# Nanobody design against a Bacillota DUF7660 protein

The target is a DUF7660 domain-containing protein from Bacillota, possibly a single domain of it.

Target sequence: MKKTLFELVNDVTDEITFLNFINELHKDRLENSDWENNSIESFLEAIHDWGKASINGLEFYEKPDNSWKRCAQILYMGKIYE

Starting nanobody (VHH): EVQLVESGGGLVKPGGSLRLSCAASGFTLSDYNMAWFRQAPGKEREFVSAIMILGSTEYADSVKGRFTISRDNAKNSLYLQMNSLRAEDTAVYYCARGKRSRGSLLEEDYGYWGQGTLVTVSS

Backbone model:
Amino acid sequence: MKKTLFELVNDVTDEITFLNFINELHKDRLENSDWENNSIESFLEAIHDWGKASINGLEFYEKPDNSWKRCAQILYMGKIYE
Amino acid sequence: EVQLVESGGGLVKPGGSLRLSCAASGFTLSDYNMAWFRQAPGKEREFVSAIMILGSTEYADSVKGRFTISRDNAKNSLYLQMNSLRAEDTAVYYCARGKRSRGSLLEEDYGYWGQGTLVTVSS
Repeated sequence: MKKTLFELVNDVTDEITFLNFINELHKDRLENSDWENNSIESFLEAIHDWGKASINGLEFYEKPDNSWKRCAQILYMGKIYE
Repeated sequence: EVQLVESGGGLVKPGGSLRLSCAASGFTLSDYNMAWFRQAPGKEREFVSAIMILGSTEYADSVKGRFTISRDNAKNSLYLQMNSLRAEDTAVYYCARGKRSRGSLLEEDYGYWGQGTLVTVSS
């Protein structure tokens, strides 16, 4: 089975794995219709809004120490955050 | 169509174990906050456990150390491993999908529910 975006975001530790995550997020956009954000504008708004809200973590989210992983999480929320 | 179908309930003696399953269809389970709730006869539905989108897990105090929530992305399924079962664990257990990306332990923040599976713990 192909890894989920959740599994791929958790695999991010460096530039190479981050770029792989972006590639897979792009493929997911092409293959799946279940995205919350369907325009560049709404995607950018979502990643900014979730990223800002979670700067110090959230009640059920601990911010990772690795900056590449944190950035990948922000991008992933572009798919699902409203 | 979003569907959640629970299974694995049954009759078990105190101290026993059961593994509940929730098969999800119509969405990618790992993209959502997922939870188990339960309702004992004559009582309000209560939170049991949750696994959040980015992987953190939460448990009601009454089940910590005995229950383990997990998911299997290949099978698009959520699980609840229940060990050291007690009479007070007797309830209908429900799988639920969160309405929003932020995590929550509150029933009102879950918008899609399975039919439930009955767990009876009795000698």

The site combines helical target residues, including Phe6, Trp50, Tyr76, Met77, Lys79 and Ile80, with loop residues such as Asp34, Phe60, Tyr81 and Glu82. Numbering is sequential along each chain and follows no antibody scheme. All structures and binding effects here are computed and would need experimental confirmation. Each design mutates the parent, meaning the best binder so far.

## 1. Glycine in place of Arg100

Arg100, in the binder's CDR3, only grazes target Glu82. Predicted affinity with glycine: essentially flat, so the parent stays. Gly100 remains marginal. Binder Ser101 gains hydrogen bonds to Glu82 and binder Asp31 gains packing, perhaps offset by packing lost in CDR2.

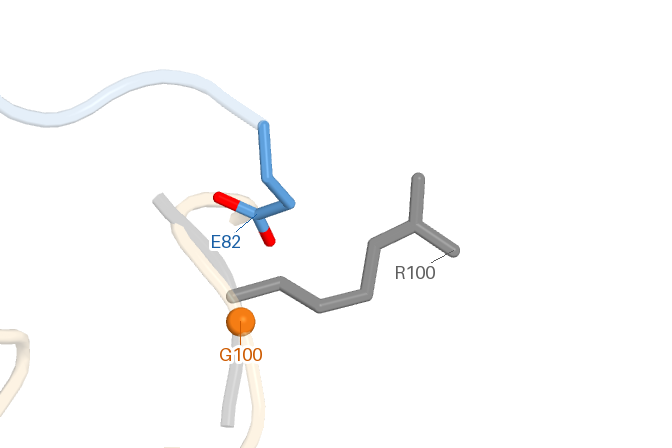
Glycine (orange) in place of Arg100 (gray), with target Glu82 (blue). In every panel, a dashed line is a polar contact in that particular model; a bond that most other predictions lack is treated as absent in the text.

## 2. Phenylalanine in place of Ser101

Ser101 in CDR3 rests against target Tyr81. According to the structural model, phenylalanine greatly decreases binding. No reliable bound arrangement emerges, so crowding by the ring is only a guess.

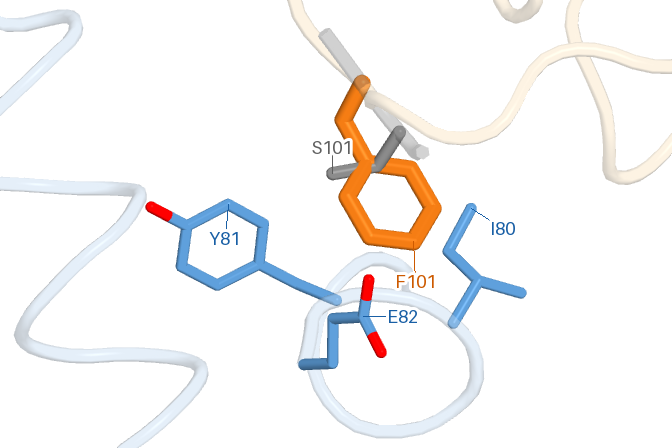
Phenylalanine in place of Ser101, with target Ile80, Tyr81 and Glu82.

## 3. Valine in place of Ser104

Ser104 in CDR3 lightly brushes target Phe60. In simulations, the valine variant is predicted to bind far less favorably than the parent. It cannot be placed confidently on the target, and serine's faint contact does not explain the loss.

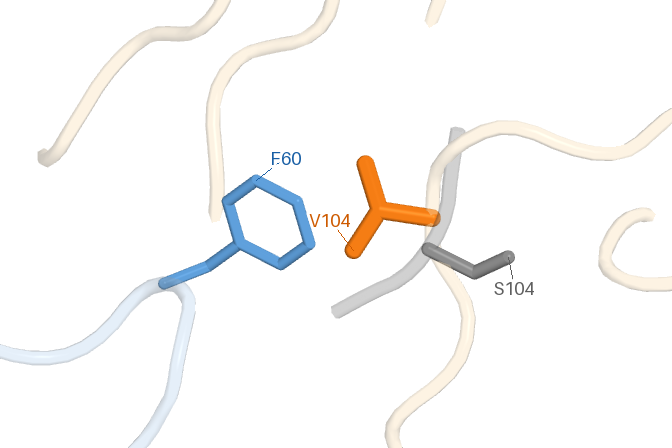
Valine in place of Ser104, with target Phe60.

## 4. Phenylalanine in place of Ile53

Ile53 in CDR2 lies against target Tyr76 and Ile80. Introducing phenylalanine sharply lowers predicted affinity. The binding geometry becomes uncertain; possibly a rigid ring is too large for this hydrophobic spot.

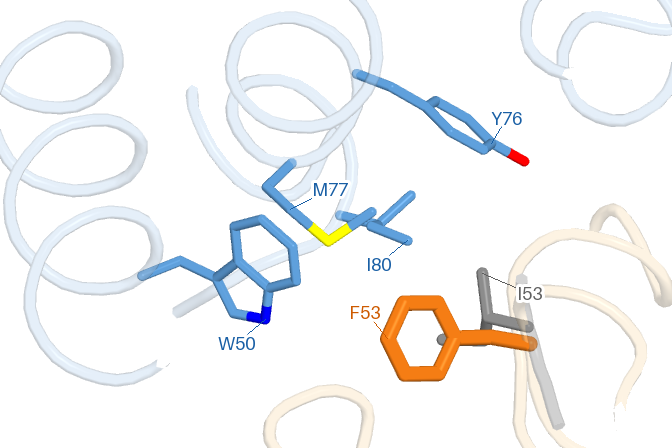
Phenylalanine in place of Ile53, with target Trp50, Tyr76, Met77 and Ile80.

## 5. Arginine in place of Ser56

Ser56 in CDR2 hydrogen-bonds to the backbone of target Phe60. Predicted affinity with arginine: up, making this the new parent. Arg56 trades the bond for packing against Phe60, which suggests that covering this aromatic residue with a long side chain is worth more.

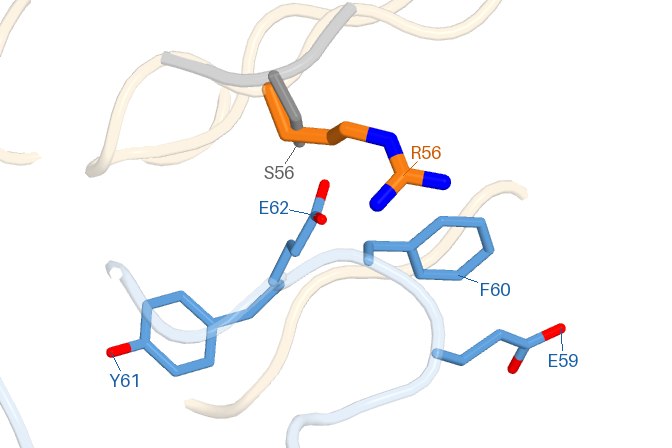
Arginine in place of Ser56, with target Glu59, Phe60, Tyr61 and Glu62.

## 6. Serine in place of Arg100

In the current parent, binder Arg100 forms a salt bridge with target Asp34, hydrogen-bonds to its backbone and leans on target Ile80. The model indicates that serine increases binding, and the mutation is carried forward.

Ser100 hardly reaches target Glu82, but neighboring Ser101 now bonds to that residue through its backbone and side chain. This may help, although glycine produced the same bonds in the earlier parent without a gain, so they cannot be the whole explanation.

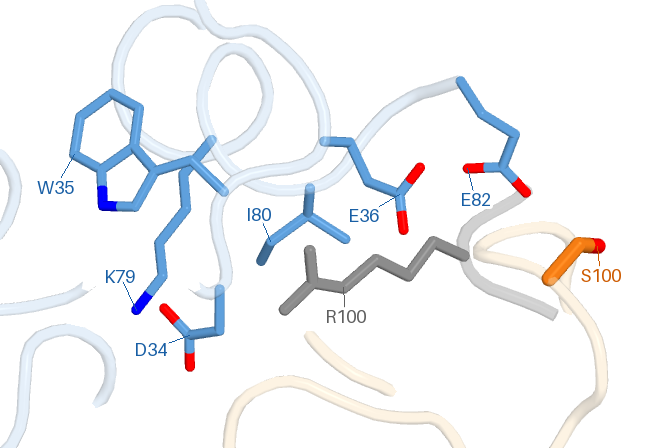
Serine in place of Arg100, with target Asp34, Ile80 and Glu82.

## 7. Phenylalanine in place of Leu54

Leu54 in CDR2 nestles among target Trp50, Tyr61, Gln73, Tyr76 and Met77. In the simulated complex, the phenylalanine variant is predicted to bind less favorably than the parent. Phe54 keeps those partners and adds target Val9, while binder Arg56 bonds to the backbone of target Glu59. Despite the extra contacts, the pocket probably fits leucine's shape better.

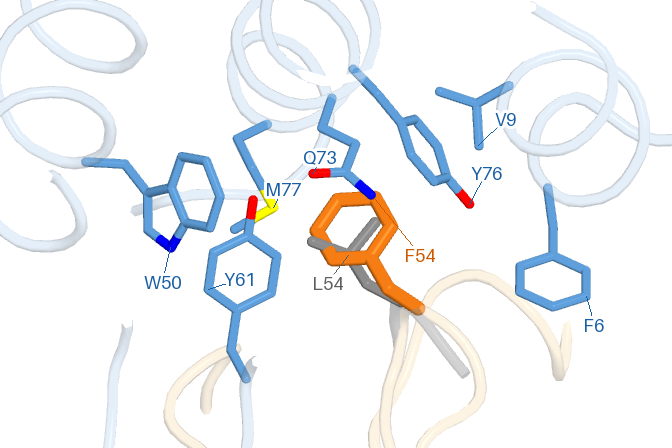
Phenylalanine in place of Leu54, with target Val9, Trp50, Tyr61, Gln73, Tyr76 and Met77.

## 8. Tryptophan in place of Asp31

Asp31 in CDR1 forms a salt bridge with target Lys79, hydrogen-bonds to Tyr76 and contacts Tyr76 and Ile80, though it lies near the like-charged Asp34. Introducing tryptophan lowers computed affinity steeply. No dependable complex results. A bulky neutral ring cannot keep the salt bridge, which plausibly contributes.

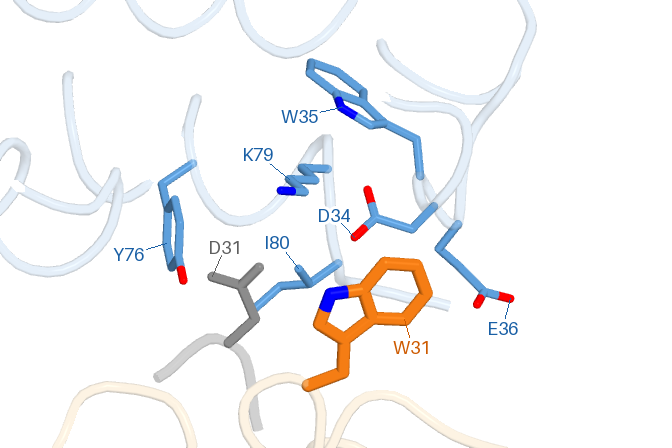
Tryptophan in place of Asp31, with target Asp34, Tyr76, Lys79 and Ile80.

## 9. Leucine in place of Gly55

Gly55 in CDR2 just reaches target Phe6. Predicted affinity with leucine: far down. Leu55 presses against target Phe6 and Asn10, so contact gained is a poor guide here. The loop may need glycine's small size or backbone freedom.

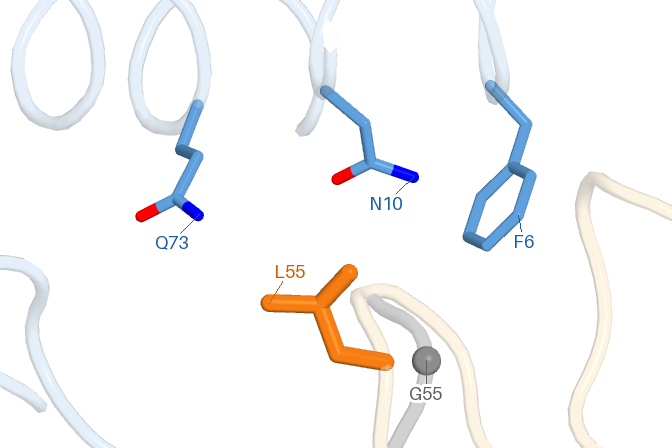
Leucine in place of Gly55, with target Phe6, Asn10 and Gln73.

## 10. Phenylalanine in place of Ile53

This mutation recurs in a parent where binder Ile53 rests only on target Ile80. According to the model, it greatly decreases binding. Again no trustworthy placement appears, consistent with a size limit in both parents.

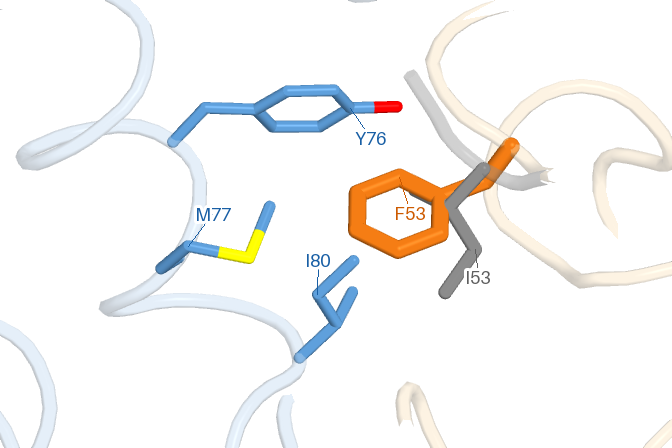
Phenylalanine in place of Ile53, with target Tyr76, Met77 and Ile80.

## 11. Lysine in place of Tyr32

Tyr32 in CDR1 makes no lasting contact with the target. In simulations, the lysine variant is predicted to bind more favorably, and it becomes the parent. Lys32 only skims target Glu36. Attraction between their opposite charges is a plausible reason, but so slight a contact does not establish it.

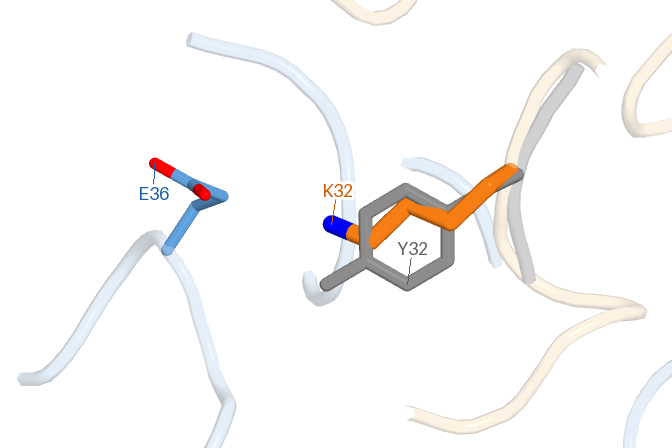
Lysine in place of Tyr32, with target Glu36.

## 12. Glutamine in place of Ser30

Ser30 in CDR1 hydrogen-bonds through its backbone to target Tyr76. Introducing glutamine cuts expected affinity severely. Gln30 loses that bond, instead bonding to target Thr4 and contacting Thr4 and Phe6. Binder Leu54 loses target Gln73, and framework Arg71 loses Phe6. The longer side chain may shift the binder, at a cost that new polar contacts elsewhere in CDR1 do not repay.

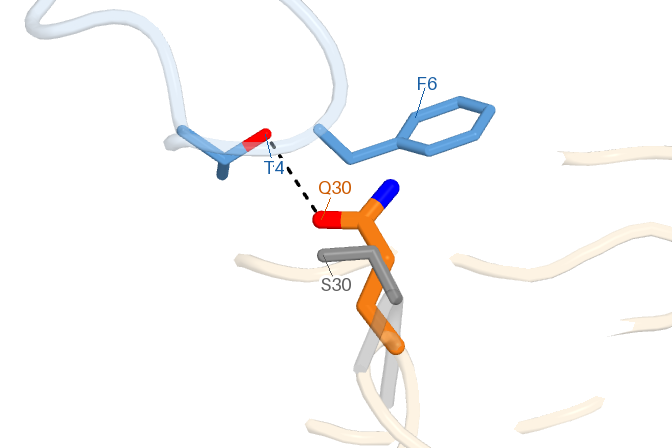
Glutamine in place of Ser30, with target Thr4 and Phe6.

## 13. Isoleucine in place of Ser101

Binder Ser101 now touches target Tyr81 and hydrogen-bonds to Glu82. Predicted affinity with isoleucine: sharply down. Ile101 lies against target Ile80 and Tyr81, but the Glu82 bonds vanish. Together with the phenylalanine result, this suggests that the position needs a small polar residue.

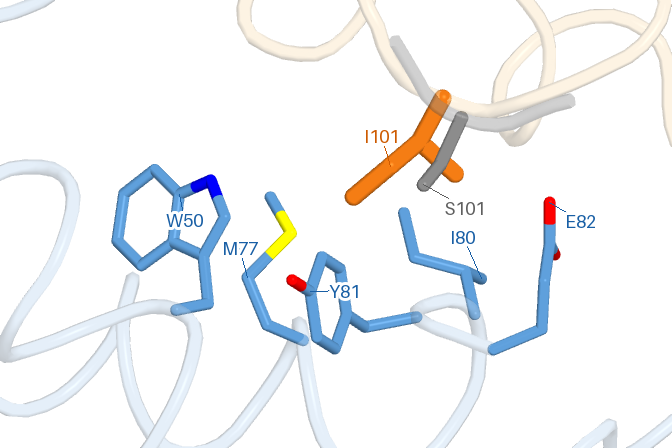
Isoleucine in place of Ser101, with target Ile80, Tyr81 and Glu82.

## 14. Phenylalanine in place of Leu54

With Lys32 present, binder Leu54 still sits among target Trp50, Tyr61, Gln73, Tyr76 and Met77. The structural model has phenylalanine decreasing binding. The ring again adds target Val9 without benefit, supporting the idea that fit matters more than bulk in this pocket.

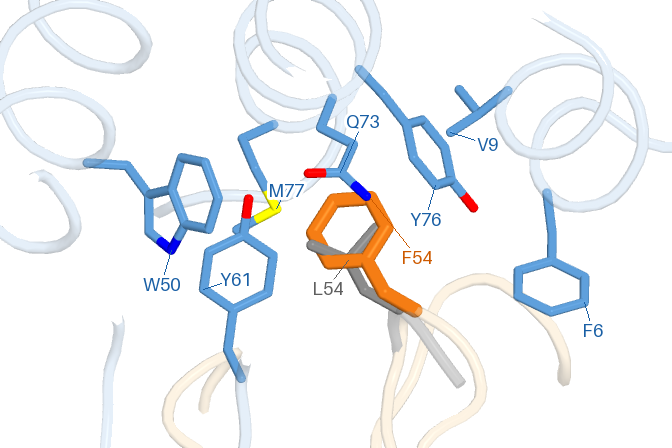
Phenylalanine in place of Leu54, with target Val9, Trp50, Tyr61, Gln73, Tyr76 and Met77.

## 15. Isoleucine in place of Asp31

Binder Asp31 retains its salt bridge to target Lys79 and its hydrogen bond to Tyr76. In simulations, the isoleucine variant is predicted to bind far less favorably than the parent. Ile31 contacts target Asp34 and Ile80 but makes neither polar link, and binder Ser30 also loses its bond to Tyr76. Aspartate's interactions apparently outweigh any repulsion from Asp34.

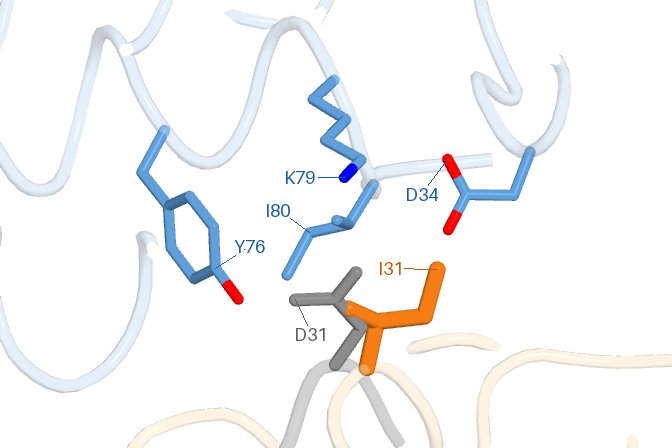
Isoleucine in place of Asp31, with target Asp34, Tyr76, Lys79 and Ile80.

## 16. Valine in place of Met52

Met52 in CDR2 lies against target Phe60. Introducing valine greatly lowers predicted affinity. Val52 scarcely reaches Phe60, binder Arg56 loses its packing there, and binder Ser30 loses its bond to target Tyr76. Methionine's length and flexibility probably help hold this cluster together.

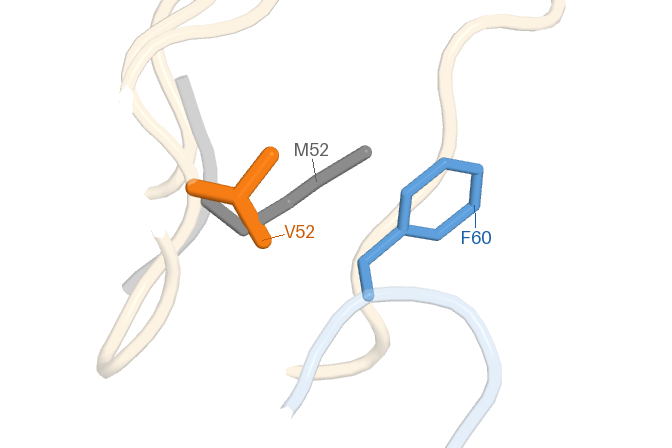
Valine in place of Met52, with target Phe60.

## 17. Valine in place of Ile53

Binder Ile53 rests on target Ile80. Predicted affinity with valine: about level, so the parent stays. Val53 contacts target Met77 and Ile80. A slightly smaller branched side chain seems to fit where phenylalanine does not.

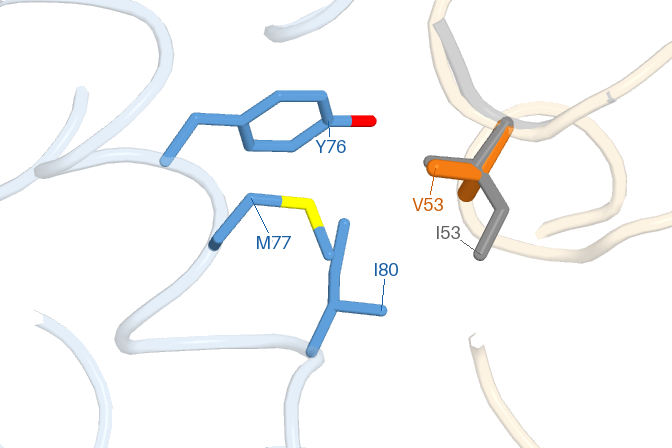
Valine in place of Ile53, with target Tyr76, Met77 and Ile80.

## The best design

Design 11 is the best overall, carrying lysine in place of Tyr32, arginine in place of Ser56 and serine in place of Arg100. It is predicted to bind far better than the starting nanobody, and its interface is modelled with confidence.

Final sequence: EVQLVESGGGLVKPGGSLRLSCAASGFTLSDKNMAWFRQAPGKEREFVSAIMILGRTEYADSVKGRFTISRDNAKNSLYLQMNSLRAEDTAVYYCARGKSSRGSLLEEDYGYWGQGTLVTVSS

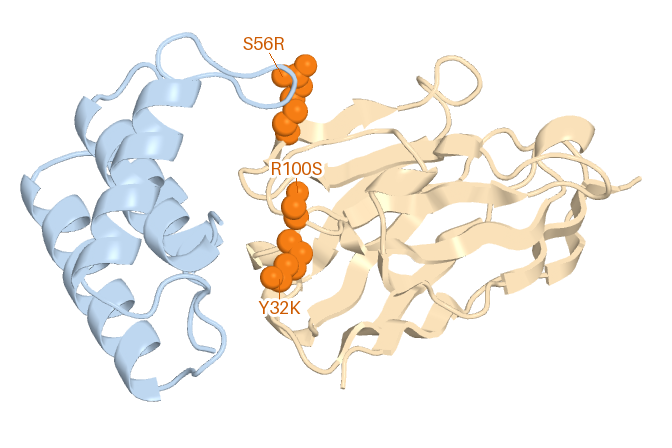
The final complex, with the target pale blue, the binder pale orange and the mutated side chains as orange spheres.

## What this target wants from a binder

The predictions favor a hydrophobic center of modest size in CDR2: leucine at 54 for the pocket around target Trp50 and Tyr76, isoleucine or valine at 53 against target Ile80, and glycine at 55. Target Phe60 appears best covered by long side chains, supplied by binder Met52, Arg56, Glu58 and Leu105. Framework Arg71 and Asn73 also touch the target near its N-terminus, though neither is tested.

Around this center, the predictions favor specific polar residues. Binder Asp31 pairs with target Lys79 and joins Ser30 in bonding to target Tyr76, while lysine is preferred to tyrosine at 32, near target Glu36. In CDR3, serine is favored at 100, at 104 and at 101, where it bonds to target Glu82.

The changes to avoid, by these predictions, are phenylalanine at 53 or 54, a shorter side chain at 52, larger ones at 30 or 55, and hydrophobic replacements at 31, 101 or 104. Added contacts alone are a weak sign of progress here, since several designs gain them and still lose predicted affinity.